# Reading the interface between an antibody Fv and CspD

The target, cold shock-like protein CspD: MDIGIVKWFNNVKGFGFITSDVCEGDIFAHFSEIQAEGYRSLKVGQKVQFELVQGERGASASNITPISEKTL

The starting antibody Fv: VH: QVQLVQSGAEVKKPGASVKVSCKASGYISELDLIHWVRQAPGQGLEWMGRILLLNGNAKYAPRLQDRVTMTRDTSTSTVYMELSSLRSEDTAVYYCARVDIIRGTWFNVWGQGTTVTVSS VL: DVVMTQSPLSLPVTLGQPASISCKSSQSLEDFSGNNILNWFQQRPGQSPRRLIYKASNRASGVPDRFSGSGSGTDFTLKISRVEAEDVGVYYCMQDLYLPFTFGQGTRLEIK

The site centered on an acidic CspD loop running from S20 to D26. On one side lay D2, I3 and I5, and on the other F17, F28 and the stretch from Q54 to A59. Binder residues carry a VH or VL prefix throughout, and unprefixed residues belong to the target. Numbering is sequential along each chain and follows no antibody scheme.

All structures and binding outcomes here were predicted by computation, and none came from an assay. Each variant was made from the best design so far, called the baseline, and compared with it.

## The VH loops and the acidic surface

The first variant carried VH I102->F, at a CDR-H3 position with no stable target contact. Compared with the baseline, it showed a loss of predicted affinity. No reliable bound structure emerged, and the original contacts did not explain the loss.

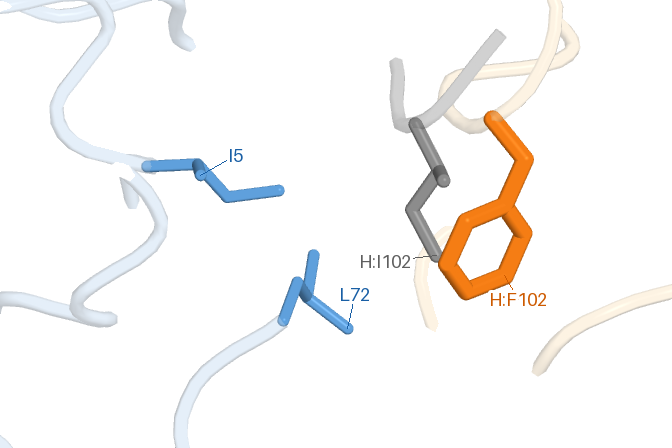
VH I102->F overlaid on the baseline pose near target I5 and L72, with the old side chain gray, the new one orange and target residues blue. Here and below, any dashes link polar atoms that lie close in one sampled model; a bond that most other predictions lack is treated as absent in the text.

VH W106->Y came with VL F32->M. The tryptophan had rested against D21, C23 and E24, and the phenylalanine against F17, F28 and R57 through S60. Calculations indicated that the pair disfavored complex formation. The new contacts were uncertain, but shrinking one aromatic side chain and removing the other may have cost packing.

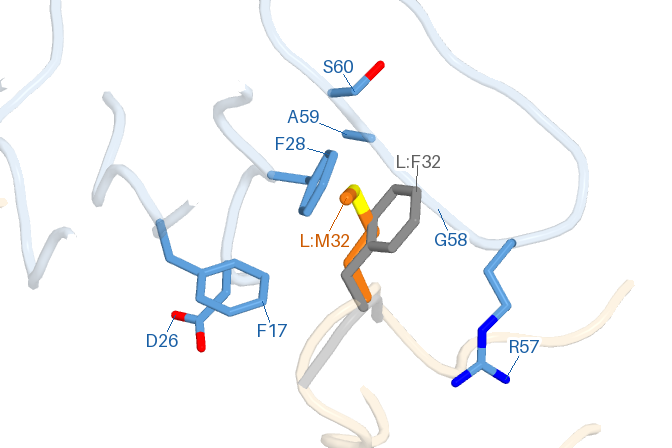
VL F32->M overlaid on the baseline pose beside target F17, F28 and R57 through S60.

Next, VH L52->K replaced a leucine that grazed D21, while VH W106->I removed the ring lying on the acidic loop. Once these changes were made, the predicted interaction was undermined. The binder could not be placed reliably. Lysine might seem suited to a nearby aspartate, but any benefit may have been outweighed by losing the broad indole surface.

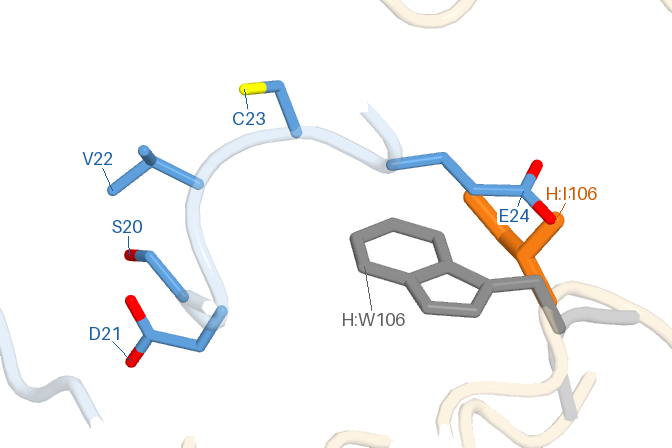
VH W106->I overlaid on the baseline pose against target S20 through E24.

VH K59->D reversed the charge of a CDR-H2 residue that had formed a salt bridge with D2. Relative to the baseline, this binder lost predicted affinity. Although its pose was unresolved, the likely cause was that an attraction had become a repulsion between carboxylates.

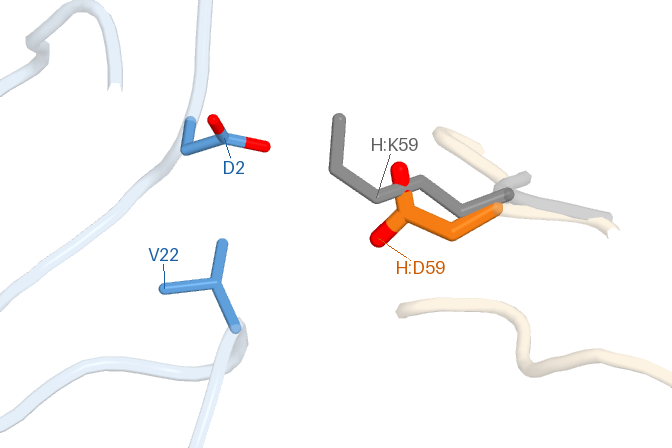
VH K59->D overlaid on the baseline pose near target D2 and V22.

VH R103->W and VH W106->R exchanged residue types within CDR-H3, where the arginine had made no lasting contact and the tryptophan had covered D21, C23 and E24. The exchange was calculated to disfavor the complex and gave no dependable structure. A positive charge near the acidic loop, with a tryptophan elsewhere, apparently could not replace the original packing.

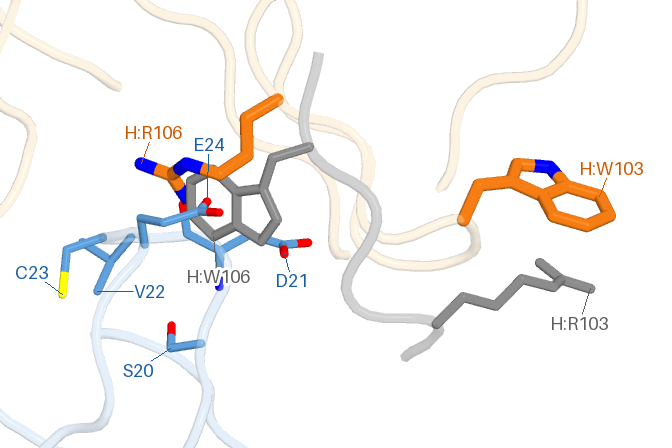
VH W106->R and VH R103->W with target S20 through E24.

## The rim and the central loop

VL E30->A trimmed a CDR-L1 glutamate that only brushed R57 and G58. With this change, the modelled interaction was strengthened, and the variant became the baseline. The alanine made no persistent contact. Elsewhere, VH R50 gained a hydrogen bond to the D21 backbone, VH L54 met L72 and VH I102 met I5, while VH W106 lost D21 and VL Y98 lost G58. Removing negative charge near an acidic target may have helped, though the local contacts offered no explanation.

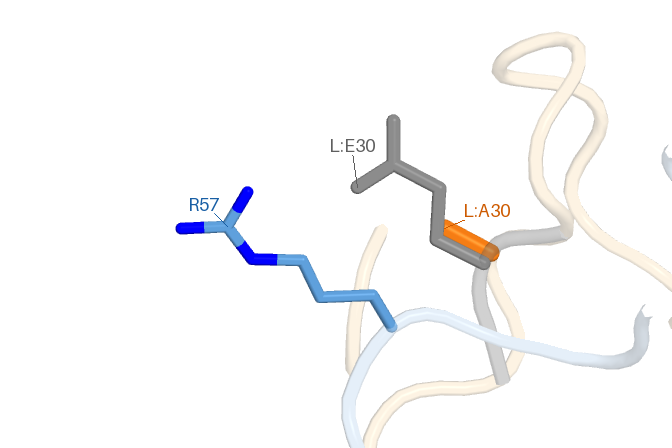
VL E30->A near target R57.

VH R50->H and VH L54->W altered the arginine that held D21 by both side chain and backbone, and the leucine touching L72. Against the new baseline, the variant showed a large loss of predicted affinity, with no trustworthy pose. Histidine is shorter than arginine and mostly neutral, so it probably could not keep the salt bridge. The bulky tryptophan may also have interfered.

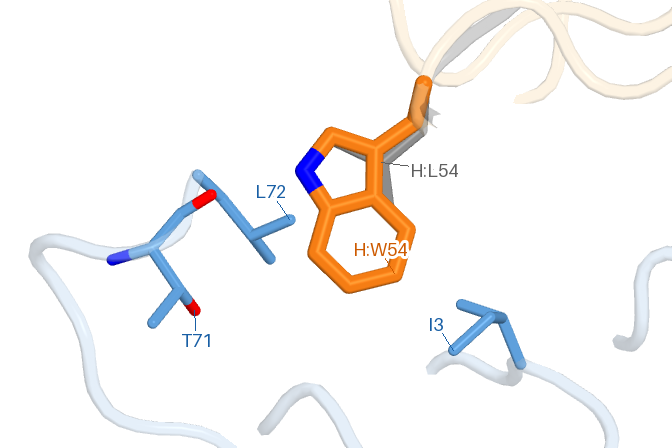
VH L54->W overlaid on the baseline pose near target I3, T71 and L72.

VH W106->F reduced the ring on C23 and E24. Its partner, VL D96->S, replaced an aspartate that shared a backbone hydrogen bond with E24 but also brought like charges together. Calculations indicated that these changes strongly disfavored binding, and left the geometry unsettled. Serine should have eased the repulsion, which made the smaller ring a plausible but unproven cause.

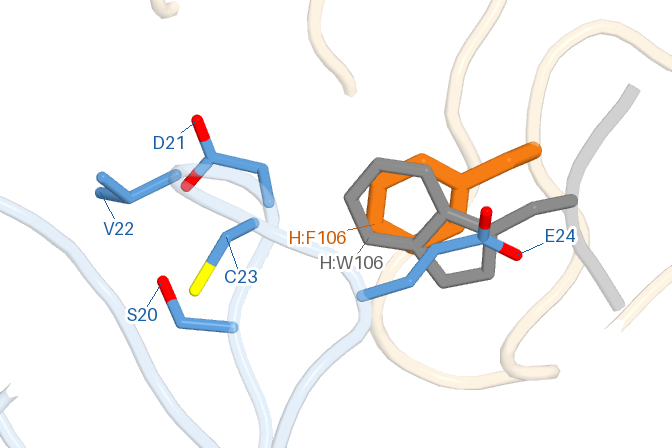
VH W106->F beside target S20 through E24.

VL F32->Y added a hydroxyl to the ring against F17, F28 and R57 through A59, and VL F101->L removed the ring touching C23. Once both were made, the predicted interaction was severely undermined. No clear pose showed whether a crowded hydroxyl or lost packing was responsible.

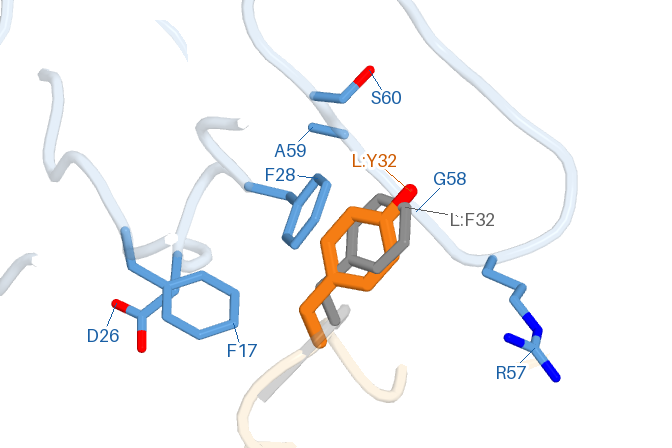
VL F32->Y among target F17, D26, F28 and R57 through S60.

VH I101->Y and VH W106->H changed the isoleucine on I5, S20 and D21 and the tryptophan on C23 and E24. Predicted affinity fell far below that of the baseline. The histidine hydrogen-bonded to D21 and touched E24, but the tyrosine scarcely reached I5 and D21. VH R50 left D21 for a salt bridge with D2, and VH L54 lost L72. The new hydrogen bond thus seemed poor compensation for a rearranged interface.

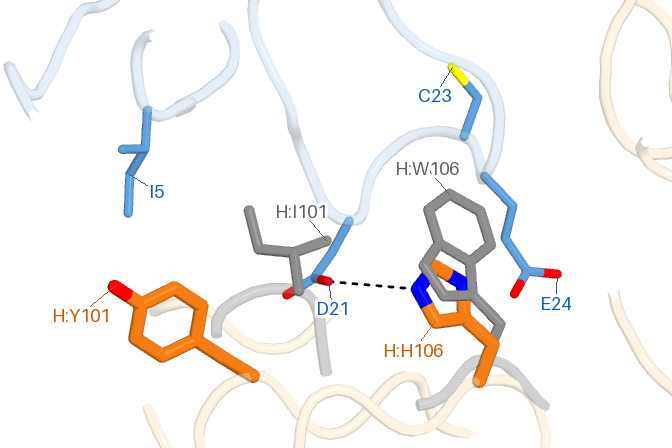
VH W106->H and VH I101->Y near target I5, D21, C23 and E24, with the baseline overlaid on the variant's pose.

## Around D21 and E24

VH R50->G deleted the side chain paired with D21, while VH I102->L reshaped the one touching I5. In the calculations, this combination strongly disfavored complex formation. No convincing pose remained. Glycine cannot supply a side-chain salt bridge, which probably mattered more than the conservative leucine change.

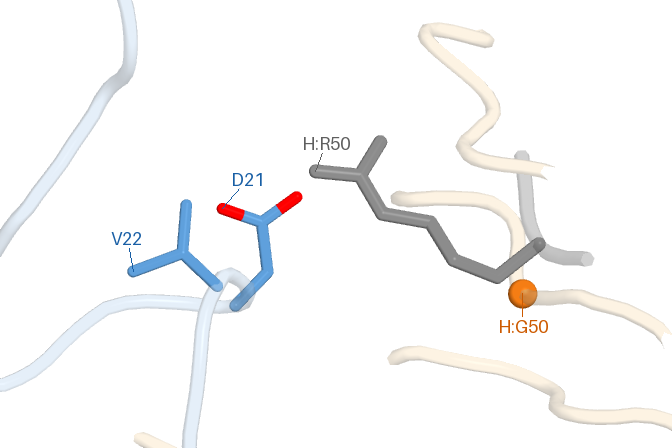
VH R50->G opposite target D21 and V22.

VH N57->F enlarged a residue in marginal contact with M1, and VH I101->R put a charge where isoleucine had lain against I5, S20 and D21. With both in place, the modelled interaction was greatly weakened and its geometry uncertain. Despite the nearby aspartate, arginine may have suited this partly hydrophobic spot poorly, although the phenylalanine could also have contributed.

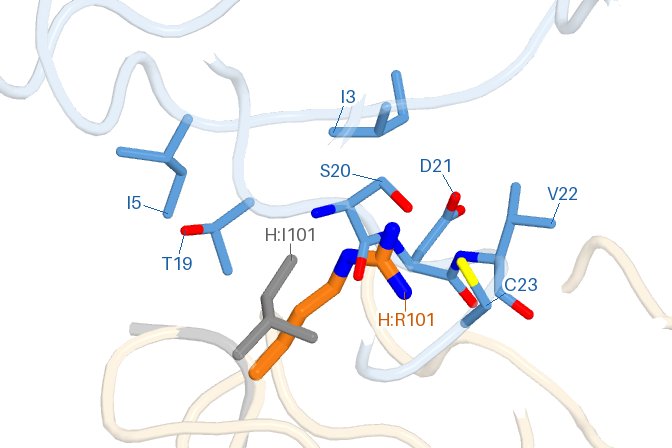
VH I101->R overlaid on the baseline pose near target I3, I5 and T19 through C23.

VL N39->Y and VL K55->Y replaced an asparagine that skimmed E24 and a lysine close to the like-charged K7. Compared with the baseline, the binder showed a steep loss of predicted affinity and had no well-defined placement. Any relief of repulsion was perhaps offset by added bulk near E24, or by reduced attraction to an acidic target.

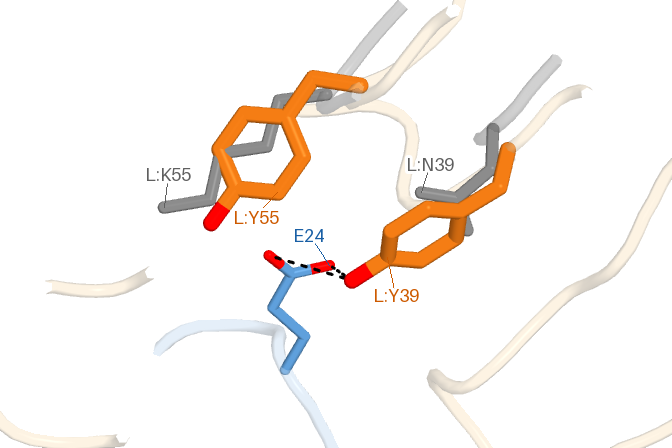
VL K55->Y and VL N39->Y with target E24.

VH R50->F and VH I101->M again changed the charged partner of D21 and the isoleucine between I5 and the loop. Calculations indicated that the pair heavily disfavored the complex. New contacts could not be assigned, but phenylalanine offers an aspartate neither a positive charge nor a side-chain hydrogen bond, so the missing arginine was the likelier cause.

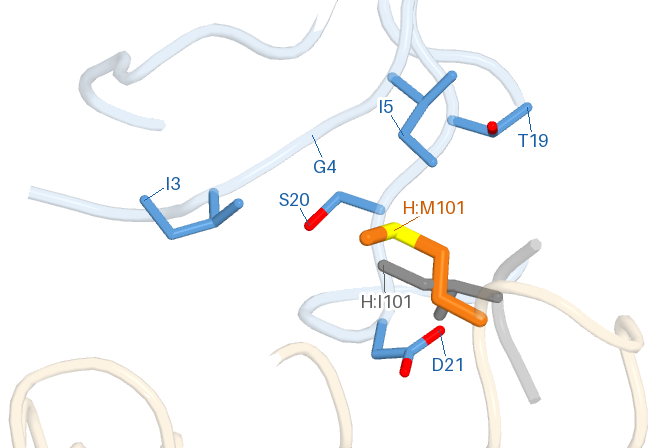
VH I101->M beside target I3 through I5 and T19 through D21.

In CDR-L3, VL D96->T replaced the aspartate beside E24, and VL Y98->N replaced the tyrosine resting on Q54. Once these changes were made, the predicted interaction was greatly strengthened, and both entered the baseline. Threonine kept the backbone hydrogen bond with E24 and added a further hydrogen bond to it, while asparagine hardly touched Q54. VH K59 and VL L99 gained packing against V22, as VH L54 lost L72, VH I102 lost I5 and VL F32 lost A59.

Trading a repelling carboxylate for a hydroxyl was a plausible source of the gain, though neither change was tested alone. Serine had offered similar chemistry at this position, but any benefit may have been masked by the accompanying change to VH W106.

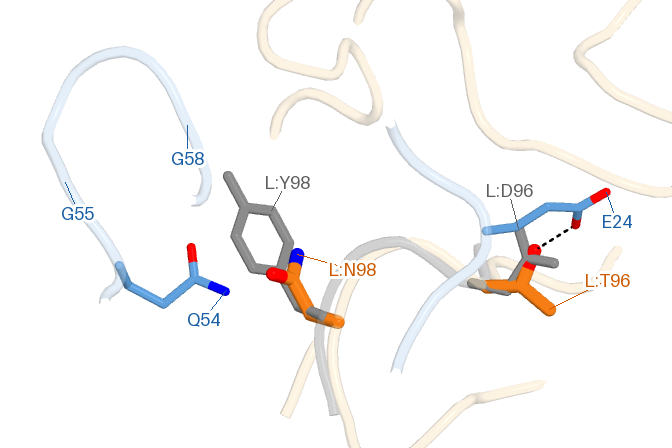
VL D96->T and VL Y98->N with target E24, Q54, G55 and G58.

## CDR-H1 and the flanking strands

VH L31->Y and VH I101->M changed a leucine on I5 and K47 and an isoleucine on I5 and D21. The variant showed essentially no change in predicted affinity from the baseline and was not carried forward. Tyrosine lay against I3 and K47, methionine spanned I3, I5, S20 and D21, and VH I102 regained I5. This patch seemed to accept alternative packing without rewarding it, which also pointed to VH R50->F as the problem in the earlier methionine variant.

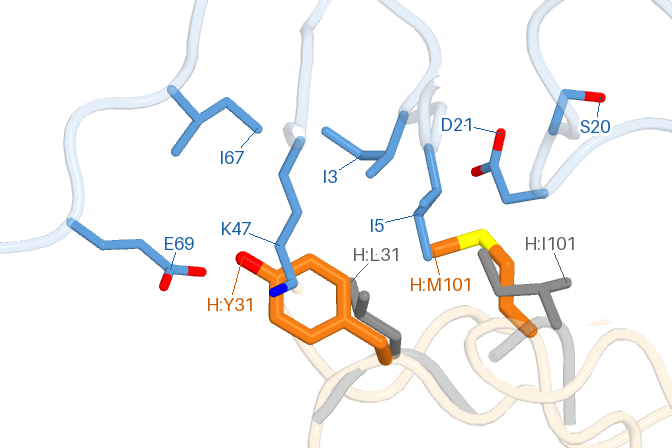
VH I101->M and VH L31->Y near target I3, I5, S20, D21 and K47.

VH L33->S replaced a leucine pressed against D21, and VL F32->H replaced the ring on F17, F28, R57 and G58. Calculations indicated that the pair favored complex formation, and both changes were kept. Serine stayed against D21 and hydrogen-bonded to it. Histidine retained F17, F28 and G58 and added a hydrogen bond to the A59 backbone.

Nearby, VH W106 regained D21, the VL L99 backbone bonded to Q54, and VL F101 shifted from C23 to V22. VH R50 lost its bond to the D21 backbone but kept the salt bridge. Both new side chains appeared to supply a polar partner while preserving packing, so either could have driven the gain.

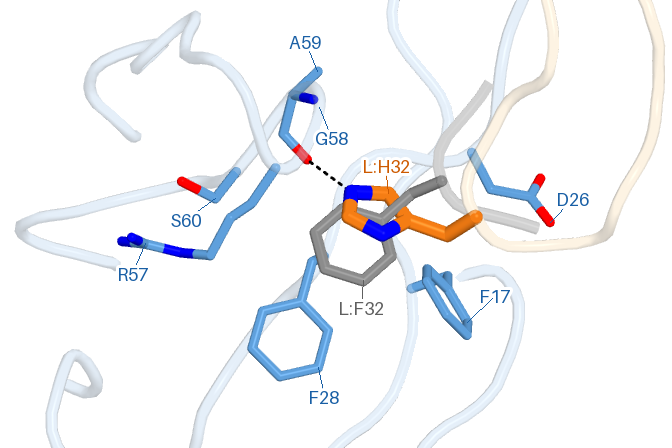
VL F32->H among target F17, F28, G58 and A59.

## What CspD wants across the interface

The best design combined VH L33->S with VL E30->A, VL F32->H, VL D96->T and VL Y98->N, and was predicted to bind far better than the starting Fv.

Its sequence: VH: QVQLVQSGAEVKKPGASVKVSCKASGYISELDSIHWVRQAPGQGLEWMGRILLLNGNAKYAPRLQDRVTMTRDTSTSTVYMELSSLRSEDTAVYYCARVDIIRGTWFNVWGQGTTVTVSS VL: DVVMTQSPLSLPVTLGQPASISCKSSQSLADHSGNNILNWFQQRPGQSPRRLIYKASNRASGVPDRFSGSGSGTDFTLKISRVEAEDVGVYYCMQTLNLPFTFGQGTRLEIK

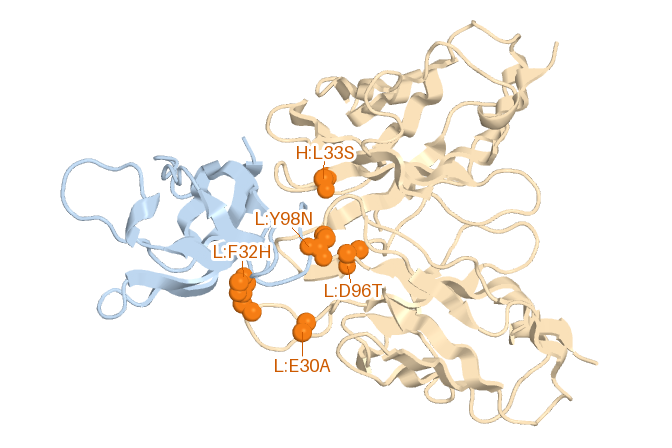
The whole final complex, with CspD pale blue, the Fv pale orange and side chains that differ from the start as orange spheres.

The predictions favored surrounding the target's acidic residues with positive charges and hydrogen-bond donors. VH R50 and the small hydroxyl side chain of VH S33 served D21, VL R51 and VL T96 served E24, VL S33 bonded to D26, and VH K59 paired with D2.

For packing, they favored a broad tryptophan at VH 106 over the central loop and a compact ring at VL 32 against F17 and F28, where histidine could also bond to the target backbone. Near I5, VH 101 appeared to suit a nonaromatic hydrophobic residue such as isoleucine or methionine.

The predictions argued against acidic residues at VH 59 and VL 30, probably also at VL 96, and against phenylalanine at VH 102 or paired tyrosines at VL 39 and VL 55. Every variant that replaced VH R50 or VH W106 lost predicted affinity. Each also carried a second change, but the consistent pattern favored keeping both residues and refining the polar contacts around them.